# Antibody Fv swaps against a VapC family toxin

The target was a type II toxin-antitoxin system VapC family toxin from Chloroflexota.

Target sequence: MREIFADACFWIAFLNPRDAWHEVARLLYREYSSRRILTSEMVLAETLNFMSGYGAQGRLAAVNLIRGFEHTTNVKVAPQSSEQFWNAVDLYNSRPDQEWGFVDCASFQLMQAYGIREALTNDHHFTQAGFTILM

Starting Fv, numbered sequentially along each chain: VH: EVQLVESGGGLVQPKGSLKLSCAASGFTFSEYNMNWVRQAPGKGLEWVARIREKDHNYVTYYADSVKDRFTISRDDSQSMLYLQMNNLKTEDTAMYYCVRSGFDYWGQGTSVTVSS VL: DIQMTQSPASLSASVGETVTITCRASGNIGENLAWFQQKQGKSPQLLVYNADILADGVPSRFSGSGSGTQYSLKINSLQPEDFGSYYCQHYYQSSVTFGGGTKLEIK

Computed backbone of the complex, before any changes:
């Protein structure tokens, strides 16, 4: 059973009813939950930061989603380490020909370490890095 | 093919002790939080305790009704979950279920009766 | 702590009917809610998690809904195998609490 990766744009779409991808994100979450979704603390940090401007209900919704991952088996959250941080800085620095953000670099390395090739994202940077996007 | 098999239940007197075991198979045990849930005869379900997996340092949580009397523990090398129950009370009489995180797989339960 | 009030405590219905069971939480649990079925003498079985996601192998006649403090389990077109007890469960933060249960009986 192949795991898939989830990027911040997926979680933001899932949380925000006004996001153009909201209904697609909800459907994909349901469809892919049995395959186990991998995400990361860096991705969730981006998600929380983005949702900070959506009022008390939006902020609470983001926290509730993330805390729920402890109690289910369909989402695994990879913990952040200093080693992962500096490895991502090195990748970021080594590709001046690309416009990959820092969290994308960390995500690519995490996906490679887990042997994951598919991502819940609409970010074409994942395609540039050799991954399949599912949004 | 996920299986959870509880054992160690029985009849015990008040203030006594009992240790329950749960043998897990069919999944990577070390990656899952594990729980105990109990059901008194003719009553509803009551969550008892949880122990987190290795990546979260095996942190434990307990229902208020059992705190300081029960201890949840695990042995990942043997894929075993345990519940040490001390200072037992008649209200601890129940079927005890072993349950993995997600609550999608439950054992058949082991019966504990606390009676004089 | 978050309390769960499940209603009704018992319900009689005929095969083919549609029924709804509700749970109310004493505070916002953010869709961290599951539904379980327990047949007499058996272990509970997961039906729905995260308020509206059907567990693997659960028939599509079951559906969950709700947000905040109010949640429902709907069973369309009841079948003979659907009779038994139903429990809601919240798993907000570190806490896990079950509702009091609903006994669904054939009429």
């Amino acid at each position: 059973m192949r795991e898939i990766f989830a990027d911040a744009c997926f979680w933001i779409a899932f949380l925000n009813p006004r996001d153009a991808w909201h209904e697609v994100a909800r459907l994909l979450y349901r469809e892919y939950s049995s395959r186990r979704i991998l995400t990361s603390e860096m991705v969730l940090a981006e998600t929380l930061n983005f949702m900070s401007g959506y009022g008390a209900q939006g902020r609470l919704a983001a926290v509730n989603l993330i805390r729920g991952f402890e109690h289910t088996t369909n989402v695994k959250v990879a913990p952040q380490s200093s080693e992962q941080f500096w490895n991502a800085v090195d990748l970021y620095n080594s590709r001046p020909d690309q416009e990959w953000g820092f969290v994308d670099c960390a995500s690519f390395q995490l996906m490679q370490a887990y042997g994951i090739r598919e991502a819940l994202t609409n970010d074409h940077h994942f395609t540039q890095a050799g991954f399949t996007i599912l949004m | 093919e996920v299986q959870l098999v509880e054992s160690g239940g029985g009849l015990v007197q008040p203030k006594g002790s009992l240790k329950l075991s749960c043998a897990a198979s069919g999944f990577t045990f070390s990656e899952y939080n594990m729980n105990w849930v109990r059901q008194a005869p003719g009553k509803g379900l009551e969550w008892v305790a949880r122990i987190r997996e290795k990546d979260h340092n095996y942190v434990t949580y307990y229902a208020d009704s059992v705190k300081d009397r029960f201890t949840i523990s695990r042995d990942d090398s043997q894929s075993m979950l345990y519940l040490q129950m001390n200072n037992l009370k008649t209200e601890d009489t129940a079927m005890y279920y072993c349950v993995r995180s997600g609550f999608d797989y439950w054992g058949q339960g082991t019966s504990v009766t606390v009676s004089s | 702590d978050i309390q769960m009030t499940q209603s009704p405590a018992s319900l009689s219905a005929s095969v083919g009917e549609t029924v709804t069971i509700t749970c109310r939480a004493s505070g916002n649990i953010g869709e961290n809610l599951a539904w379980f079925q327990q047949k007499q003498g058996k272990s509970p079985q997961l039906l729905v998690y995260n308020a509206d996601i059907l567990a693997d192998g659960v028939p599509s006649r079951f559906s969950g809904s709700g947000s905040g403090t109010q949640y429902s389990l709907k069973i369309n077109s009841l079948q003979p195998e659907d009779f038994g007890s139903y429990y809601c469960q919240h798993y907000y933060q570190s806490s896990v609490t079950f509702g009091g249960g609903t006994k669904l009986e054939i009429k």

All structures and outcomes here were computed, not measured.

## Heavy-chain S101Y

Heavy-chain S101, in CDR-H3, only grazed target H71 and T73. With tyrosine there, computed binding went down sharply from the starting baseline. No reliable complex emerged, perhaps because the ring needed more room than this spot offered.

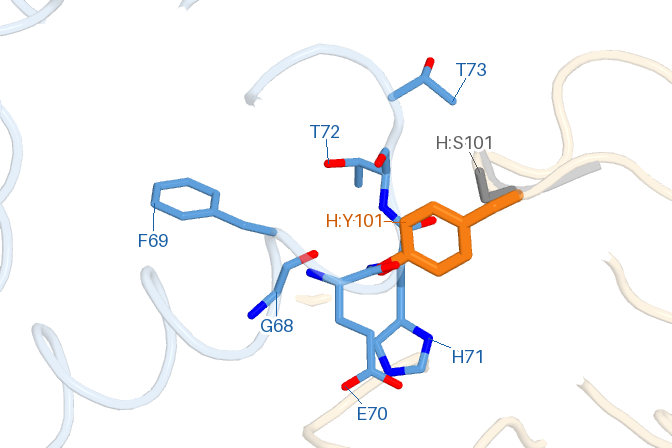
Heavy-chain S101Y overlaid on the baseline pose, with the old side chain gray, the new one orange and target G68 through T73 blue. These views use one predicted model apiece and draw its polar contacts as dashes; the text counts only contacts that most of the models share.

## Heavy-chain G102N

Next door, heavy-chain G102 hydrogen-bonded to target H71, backbone to backbone. Swapping it for asparagine was expected to reduce affinity greatly. The variant could not be placed with confidence, suggesting that such a close approach left little space for a side chain.

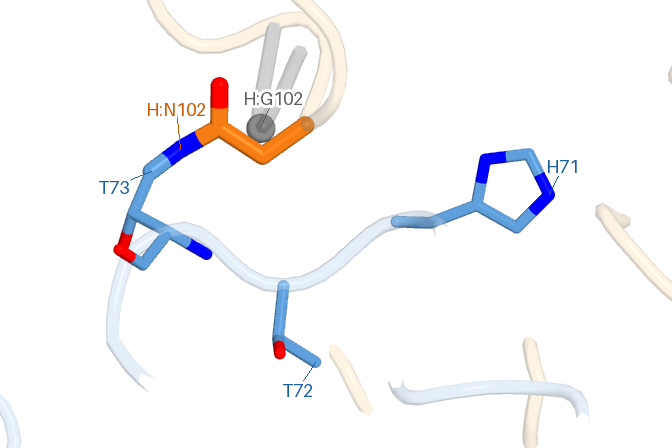
Heavy-chain G102N beside target H71, T72 and T73.

## Heavy-chain H56Y

In CDR-H2, tyrosine replaced heavy-chain H56, which had no consistent target contact. Computed binding went up, and this variant became the baseline. The tyrosine hydrogen-bonded to the backbone of target V77 and rested against P79. Its longer reach probably helped, and aromatic rings often sit well against proline.

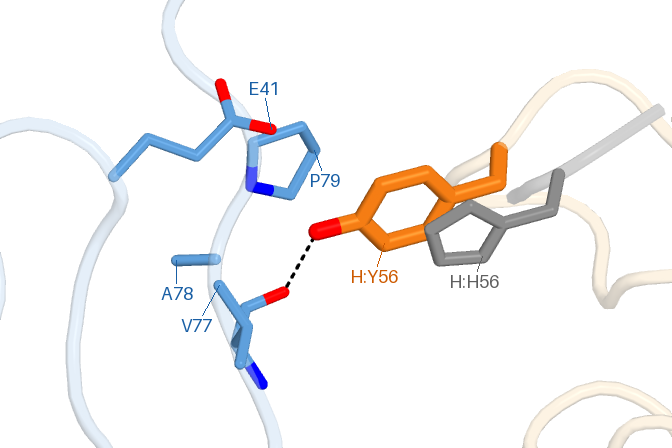
Heavy-chain H56Y with target E41, V77, A78 and P79.

## Heavy-chain Y32H/S101L

Heavy-chain Y32, in CDR-H1, lay against target T73, while heavy-chain S101 brushed target E70 and T73. Changing them to histidine and leucine sent computed binding far down. Without a dependable pose, neither swap could be singled out, although the result fit the idea that heavy-chain position 101 tolerated little bulk.

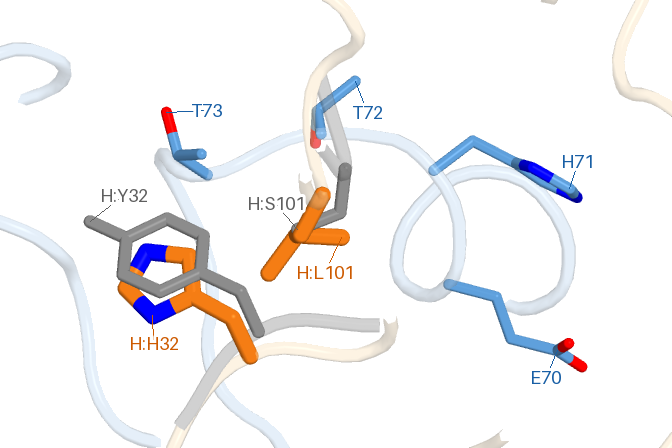
Heavy-chain Y32H/S101L near target E70 through T73.

## Light-chain N50H/D52E

These CDR-L2 swaps replaced light-chain N50, hydrogen-bonded to target Y29, and light-chain D52, salt-bridged to target R30. Together they were expected to enhance affinity, and both joined the baseline. The histidine nestled against target F14 and Y29, while the glutamate kept the salt bridge. Ring packing in this aromatic patch was a plausible source of the gain, but neither swap was tried alone.

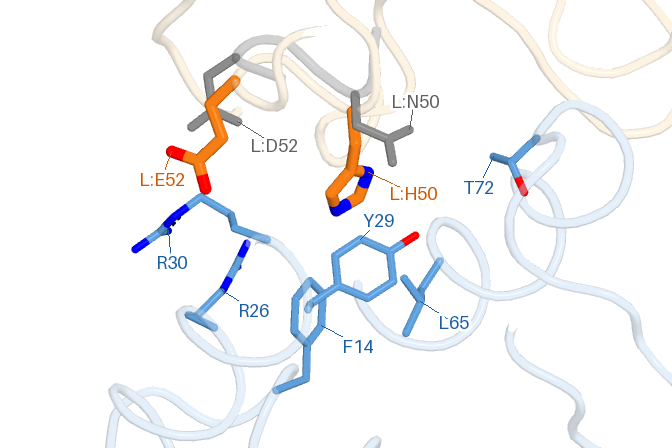
Light-chain N50H/D52E with target F14, R26, Y29 and R30.

## Light-chain Y92V

Light-chain Y92, in CDR-L3, leaned on and hydrogen-bonded to target R67, and its backbone bonded to target H71. Valine left computed binding essentially unchanged, so the baseline kept tyrosine. The valine met target N64 instead, and light-chain Q93 lost its packing and backbone bond with target R67. The contacts did not clearly explain why those losses cost so little.

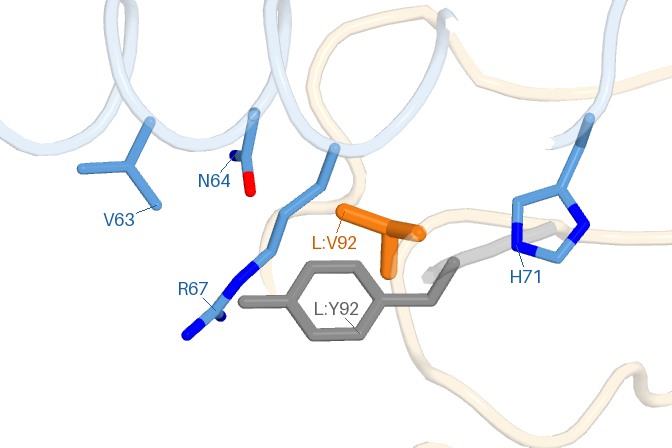
Light-chain Y92V with target V63, N64, R67 and H71.

## Heavy-chain G102N with light-chain Y92V

This variant combined two earlier swaps, replacing the glycine bonded to target H71 and the tyrosine that engaged target R67 and H71. A large reduction in affinity was expected. Heavy-chain N102 pressed against target H71, T72 and T73 without the backbone bond, and light-chain V92 again met target N64. Hydrogen bonds from heavy-chain R50 to target H71 and from light-chain Q93 to target R67 also disappeared. Given how each swap had fared alone, the asparagine was the likely cause.

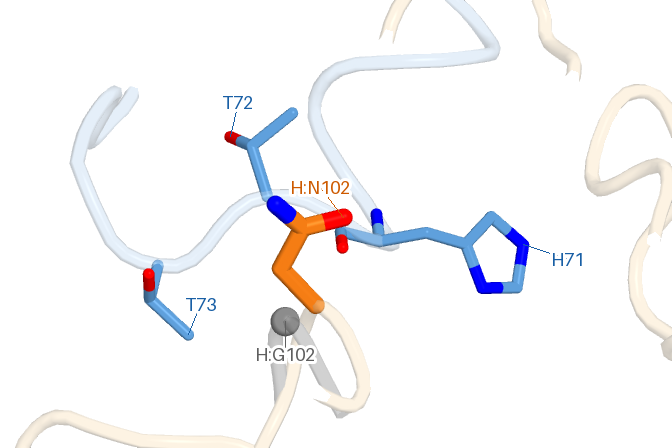
Heavy-chain G102N with target H71 through T73.

## Heavy-chain G102L with light-chain Y91K/Y92K

Leucine replaced heavy-chain G102, the backbone partner of target H71. Lysines replaced light-chain Y91, which lay against target G68 and H71, and light-chain Y92, which engaged target R67 and H71. Computed binding dropped steeply, and no trustworthy pose was found. Losing the glycine may have been enough, though positive charges near target R67 could also have hurt.

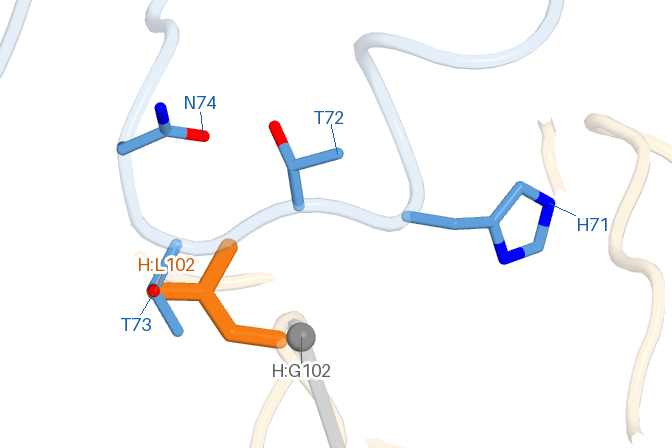
Heavy-chain G102L superimposed on the baseline pose near target H71 through N74.

## Heavy-chain R52L with light-chain I29V/Q93D

Before these swaps, heavy-chain R52 in CDR-H2 lay against target E70 and formed a salt bridge with it. Light-chain I29 in CDR-L1 skimmed target N64, and light-chain Q93 held target R67 through packing and a backbone bond. The variant was expected to reduce affinity substantially.

Leucine still touched target E70 but could not pair with its charge, and heavy-chain R50 lost its bridge there too. The valine had no steady contact. New hydrogen bonds joined the aspartate's backbone to target H71 and light-chain Y92 to target N64. The lost charge pairing probably mattered, though the swaps were not separated.

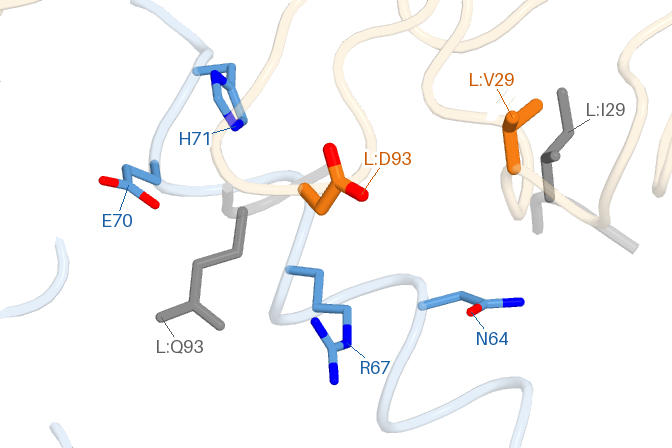
Light-chain I29V/Q93D with target N64, R67, E70 and H71.

## Light-chain Y91Q/Y92V/Q93Y

These swaps covered adjacent CDR-L3 residues: light-chain Y91 touched target G68 and H71, light-chain Y92 bonded to target R67 and H71, and light-chain Q93 held target R67. Computed binding rose, and all three swaps entered the baseline.

The glutamine sat against target H71 and the valine against target R67. The new tyrosine took over its neighbor's former role, packing and hydrogen-bonding with target R67 while its backbone bonded to target H71. Light-chain V96 also reached that histidine, although heavy-chain R50 lost its bond to it. Since valine alone had been neutral, the benefit presumably required one or both of the other swaps.

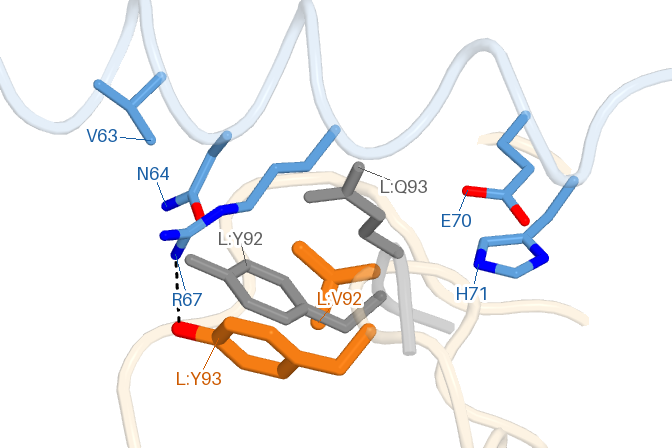
Light-chain Y92V/Q93Y with target N64, R67, E70 and H71.

## Light-chain Y49H

Light-chain Y49, a framework residue, hydrogen-bonded to the backbone of target S33. Histidine was expected to enhance affinity and was carried forward. It made only glancing contact with target S33 and T73, so the contacts left this gain unexplained.

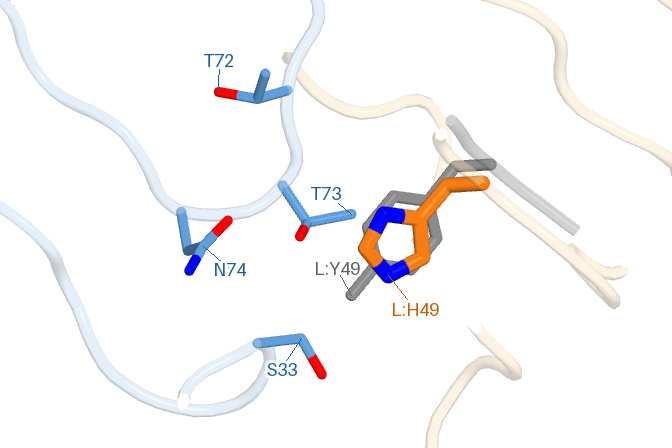
Light-chain Y49H near target S33, T72, T73 and N74.

## Heavy-chain G102Q

In the updated baseline, the backbone of heavy-chain G102 bonded to those of target H71 and T72. Glutamine drove computed binding far down and gave no credible pose. As with asparagine and leucine, crowding was the likely problem.

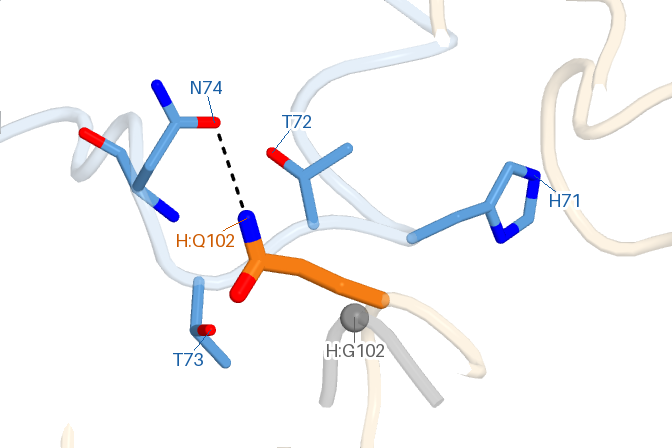
Heavy-chain G102Q beside target H71 through N74.

## Heavy-chain R52Y with light-chain V96Y

Tyrosines replaced heavy-chain R52, salt-bridged to target E70, and light-chain V96, which rested on target H71. The pair was expected to reduce affinity severely, and the binding geometry was uncertain. Lost charge, added bulk or both could have been responsible.

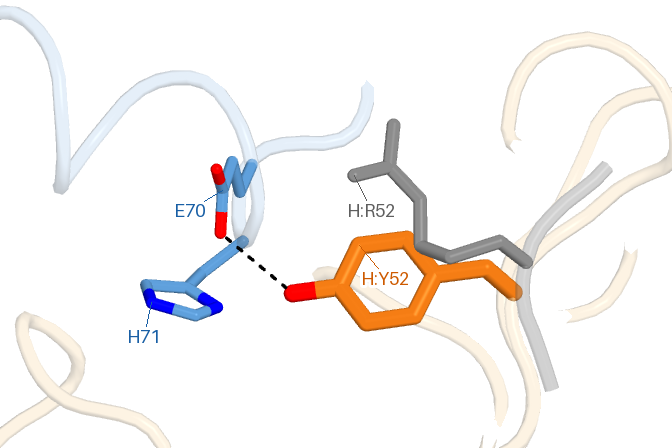
Heavy-chain R52Y with target E70 and H71.

## Light-chain Y93W

Light-chain Y93 packed and hydrogen-bonded with target R67, and its backbone bonded to target H71. With tryptophan, computed binding fell a long way. The packing and backbone bond survived, but the hydrogen bond to target R67 did not. Light-chain H50 traded target F14 for contact with T72 and a bond to Y29, while the backbone of light-chain N28 bonded to target N64. Losing the hydroxyl may have mattered, as may a shift caused by the larger ring.

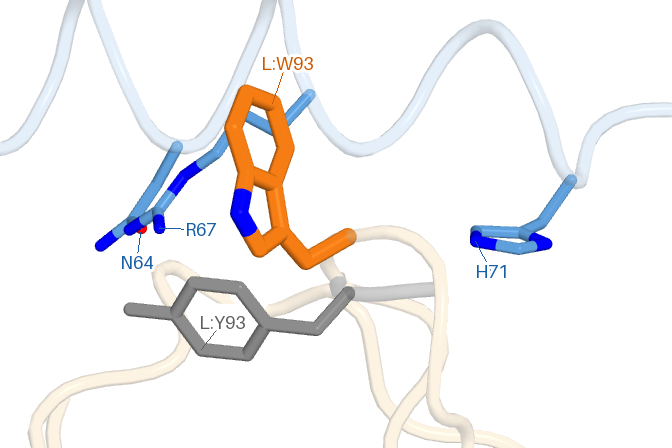
Light-chain Y93W with target N64, R67 and H71.

## Heavy-chain Y56W with light-chain N28D

Heavy-chain Y56 engaged target V77 and P79, and light-chain N28 in CDR-L1 lay against target L60. Tryptophan and aspartate at these sites were expected to reduce affinity greatly.

Both kept the old contacts. The tryptophan added packing with target E41 and V77, and the aspartate's backbone bonded to target N64. Heavy-chain E53 gained a salt bridge to target K76, while light-chain H50 bonded to target Y29 but left F14. These changes offered no clear explanation for so large a drop.

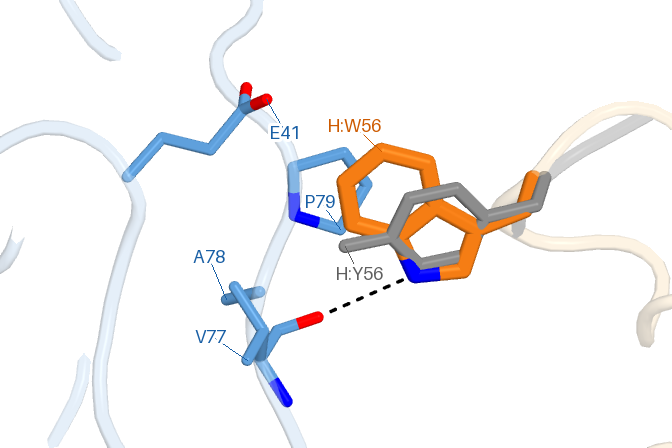
Heavy-chain Y56W with target E41, V77, A78 and P79.

## Heavy-chain E53Y

Heavy-chain E53, in CDR-H2, scarcely reached target K76. Computed binding went down heavily when it became tyrosine. The ring only brushed target K76 and V77, and the larger changes lay elsewhere. Heavy-chain D55 lost its salt bridge to target K76, heavy-chain D104 left target T73, and light-chain H50 left target F14. Those losses apparently outweighed gains such as a hydrogen bond from heavy-chain Y56 to target E41.

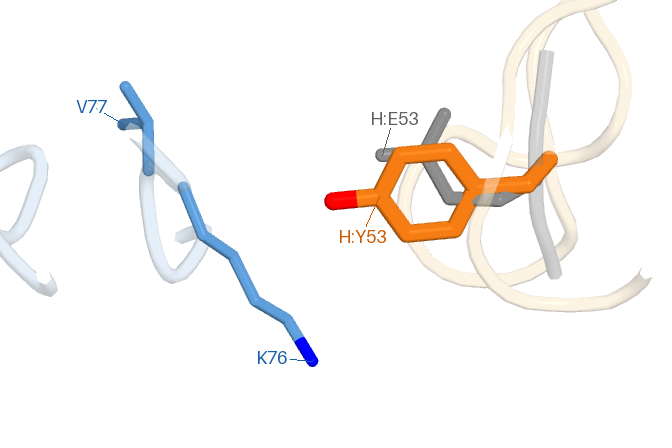
Heavy-chain E53Y near target K76 and V77.

## Heavy-chain D55I/G102R with light-chain E52Y

Before these swaps, heavy-chain D55 paired with target K76 and touched P79, heavy-chain G102 bonded to target H71 and T72, and light-chain E52 by now only grazed target R26. Computed binding plunged, and no convincing complex was obtained. Arginine at the glycine site was the obvious suspect, though removing the salt bridge could have contributed.

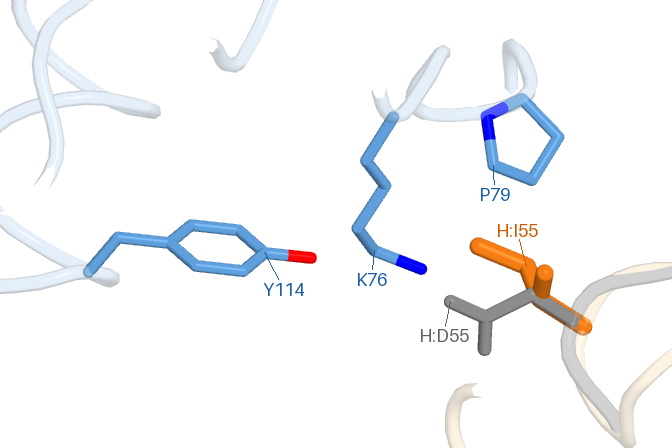
Heavy-chain D55I placed on the baseline pose with target K76, P79 and Y114.

## The best design and what the predictions favored

The best design carried heavy-chain H56Y and light-chain Y49H/N50H/D52E/Y91Q/Y92V/Q93Y. Its computed binding was far above that of the starting Fv, and its interface was predicted with confidence.

Final sequence: VH: EVQLVESGGGLVQPKGSLKLSCAASGFTFSEYNMNWVRQAPGKGLEWVARIREKDYNYVTYYADSVKDRFTISRDDSQSMLYLQMNNLKTEDTAMYYCVRSGFDYWGQGTSVTVSS VL: DIQMTQSPASLSASVGETVTITCRASGNIGENLAWFQQKQGKSPQLLVHHAEILADGVPSRFSGSGSGTQYSLKINSLQPEDFGSYYCQHQVYSSVTFGGGTKLEIK

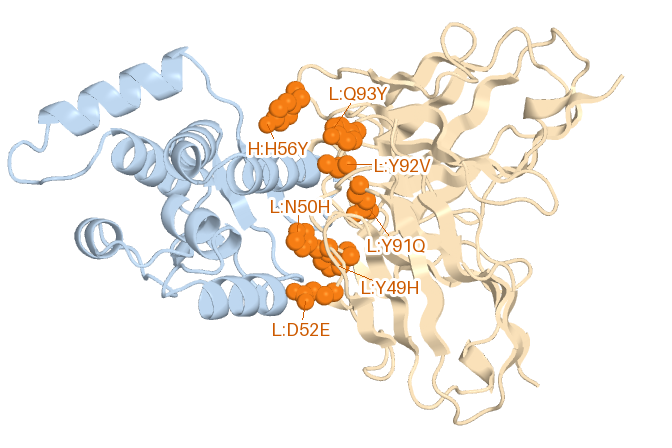
The final complex, with the target pale blue, the binder pale orange and side chains that differ from the start as orange spheres.

The predictions favored a close fit around target E70 through T73. That meant glycine at heavy-chain 102 for backbone pairing, a small residue at heavy-chain 101, and arginines at heavy-chain 50 and 52 to meet target E70. Light-chain Q91, V92, Y93 and V96 covered target N64, R67 and H71, with tyrosine preferred over tryptophan at light-chain 93.

Farther out, the models favored heavy-chain Y56 against target V77 and P79, an acidic heavy-chain D55 beside target K76, and light-chain H50 on the aromatic patch of target F14 and Y29. Histidine was also preferred at light-chain 49. Heavy-chain E31 and light-chain E31 paired with target R36 and R26, respectively, but were never varied.

Above all, the predictions argued against adding bulk at heavy-chain 101 or 102. They also disfavored tyrosine at heavy-chain 53 and the variants that removed charge partners of target E70 or K76, although those charges were only ever swapped alongside other residues.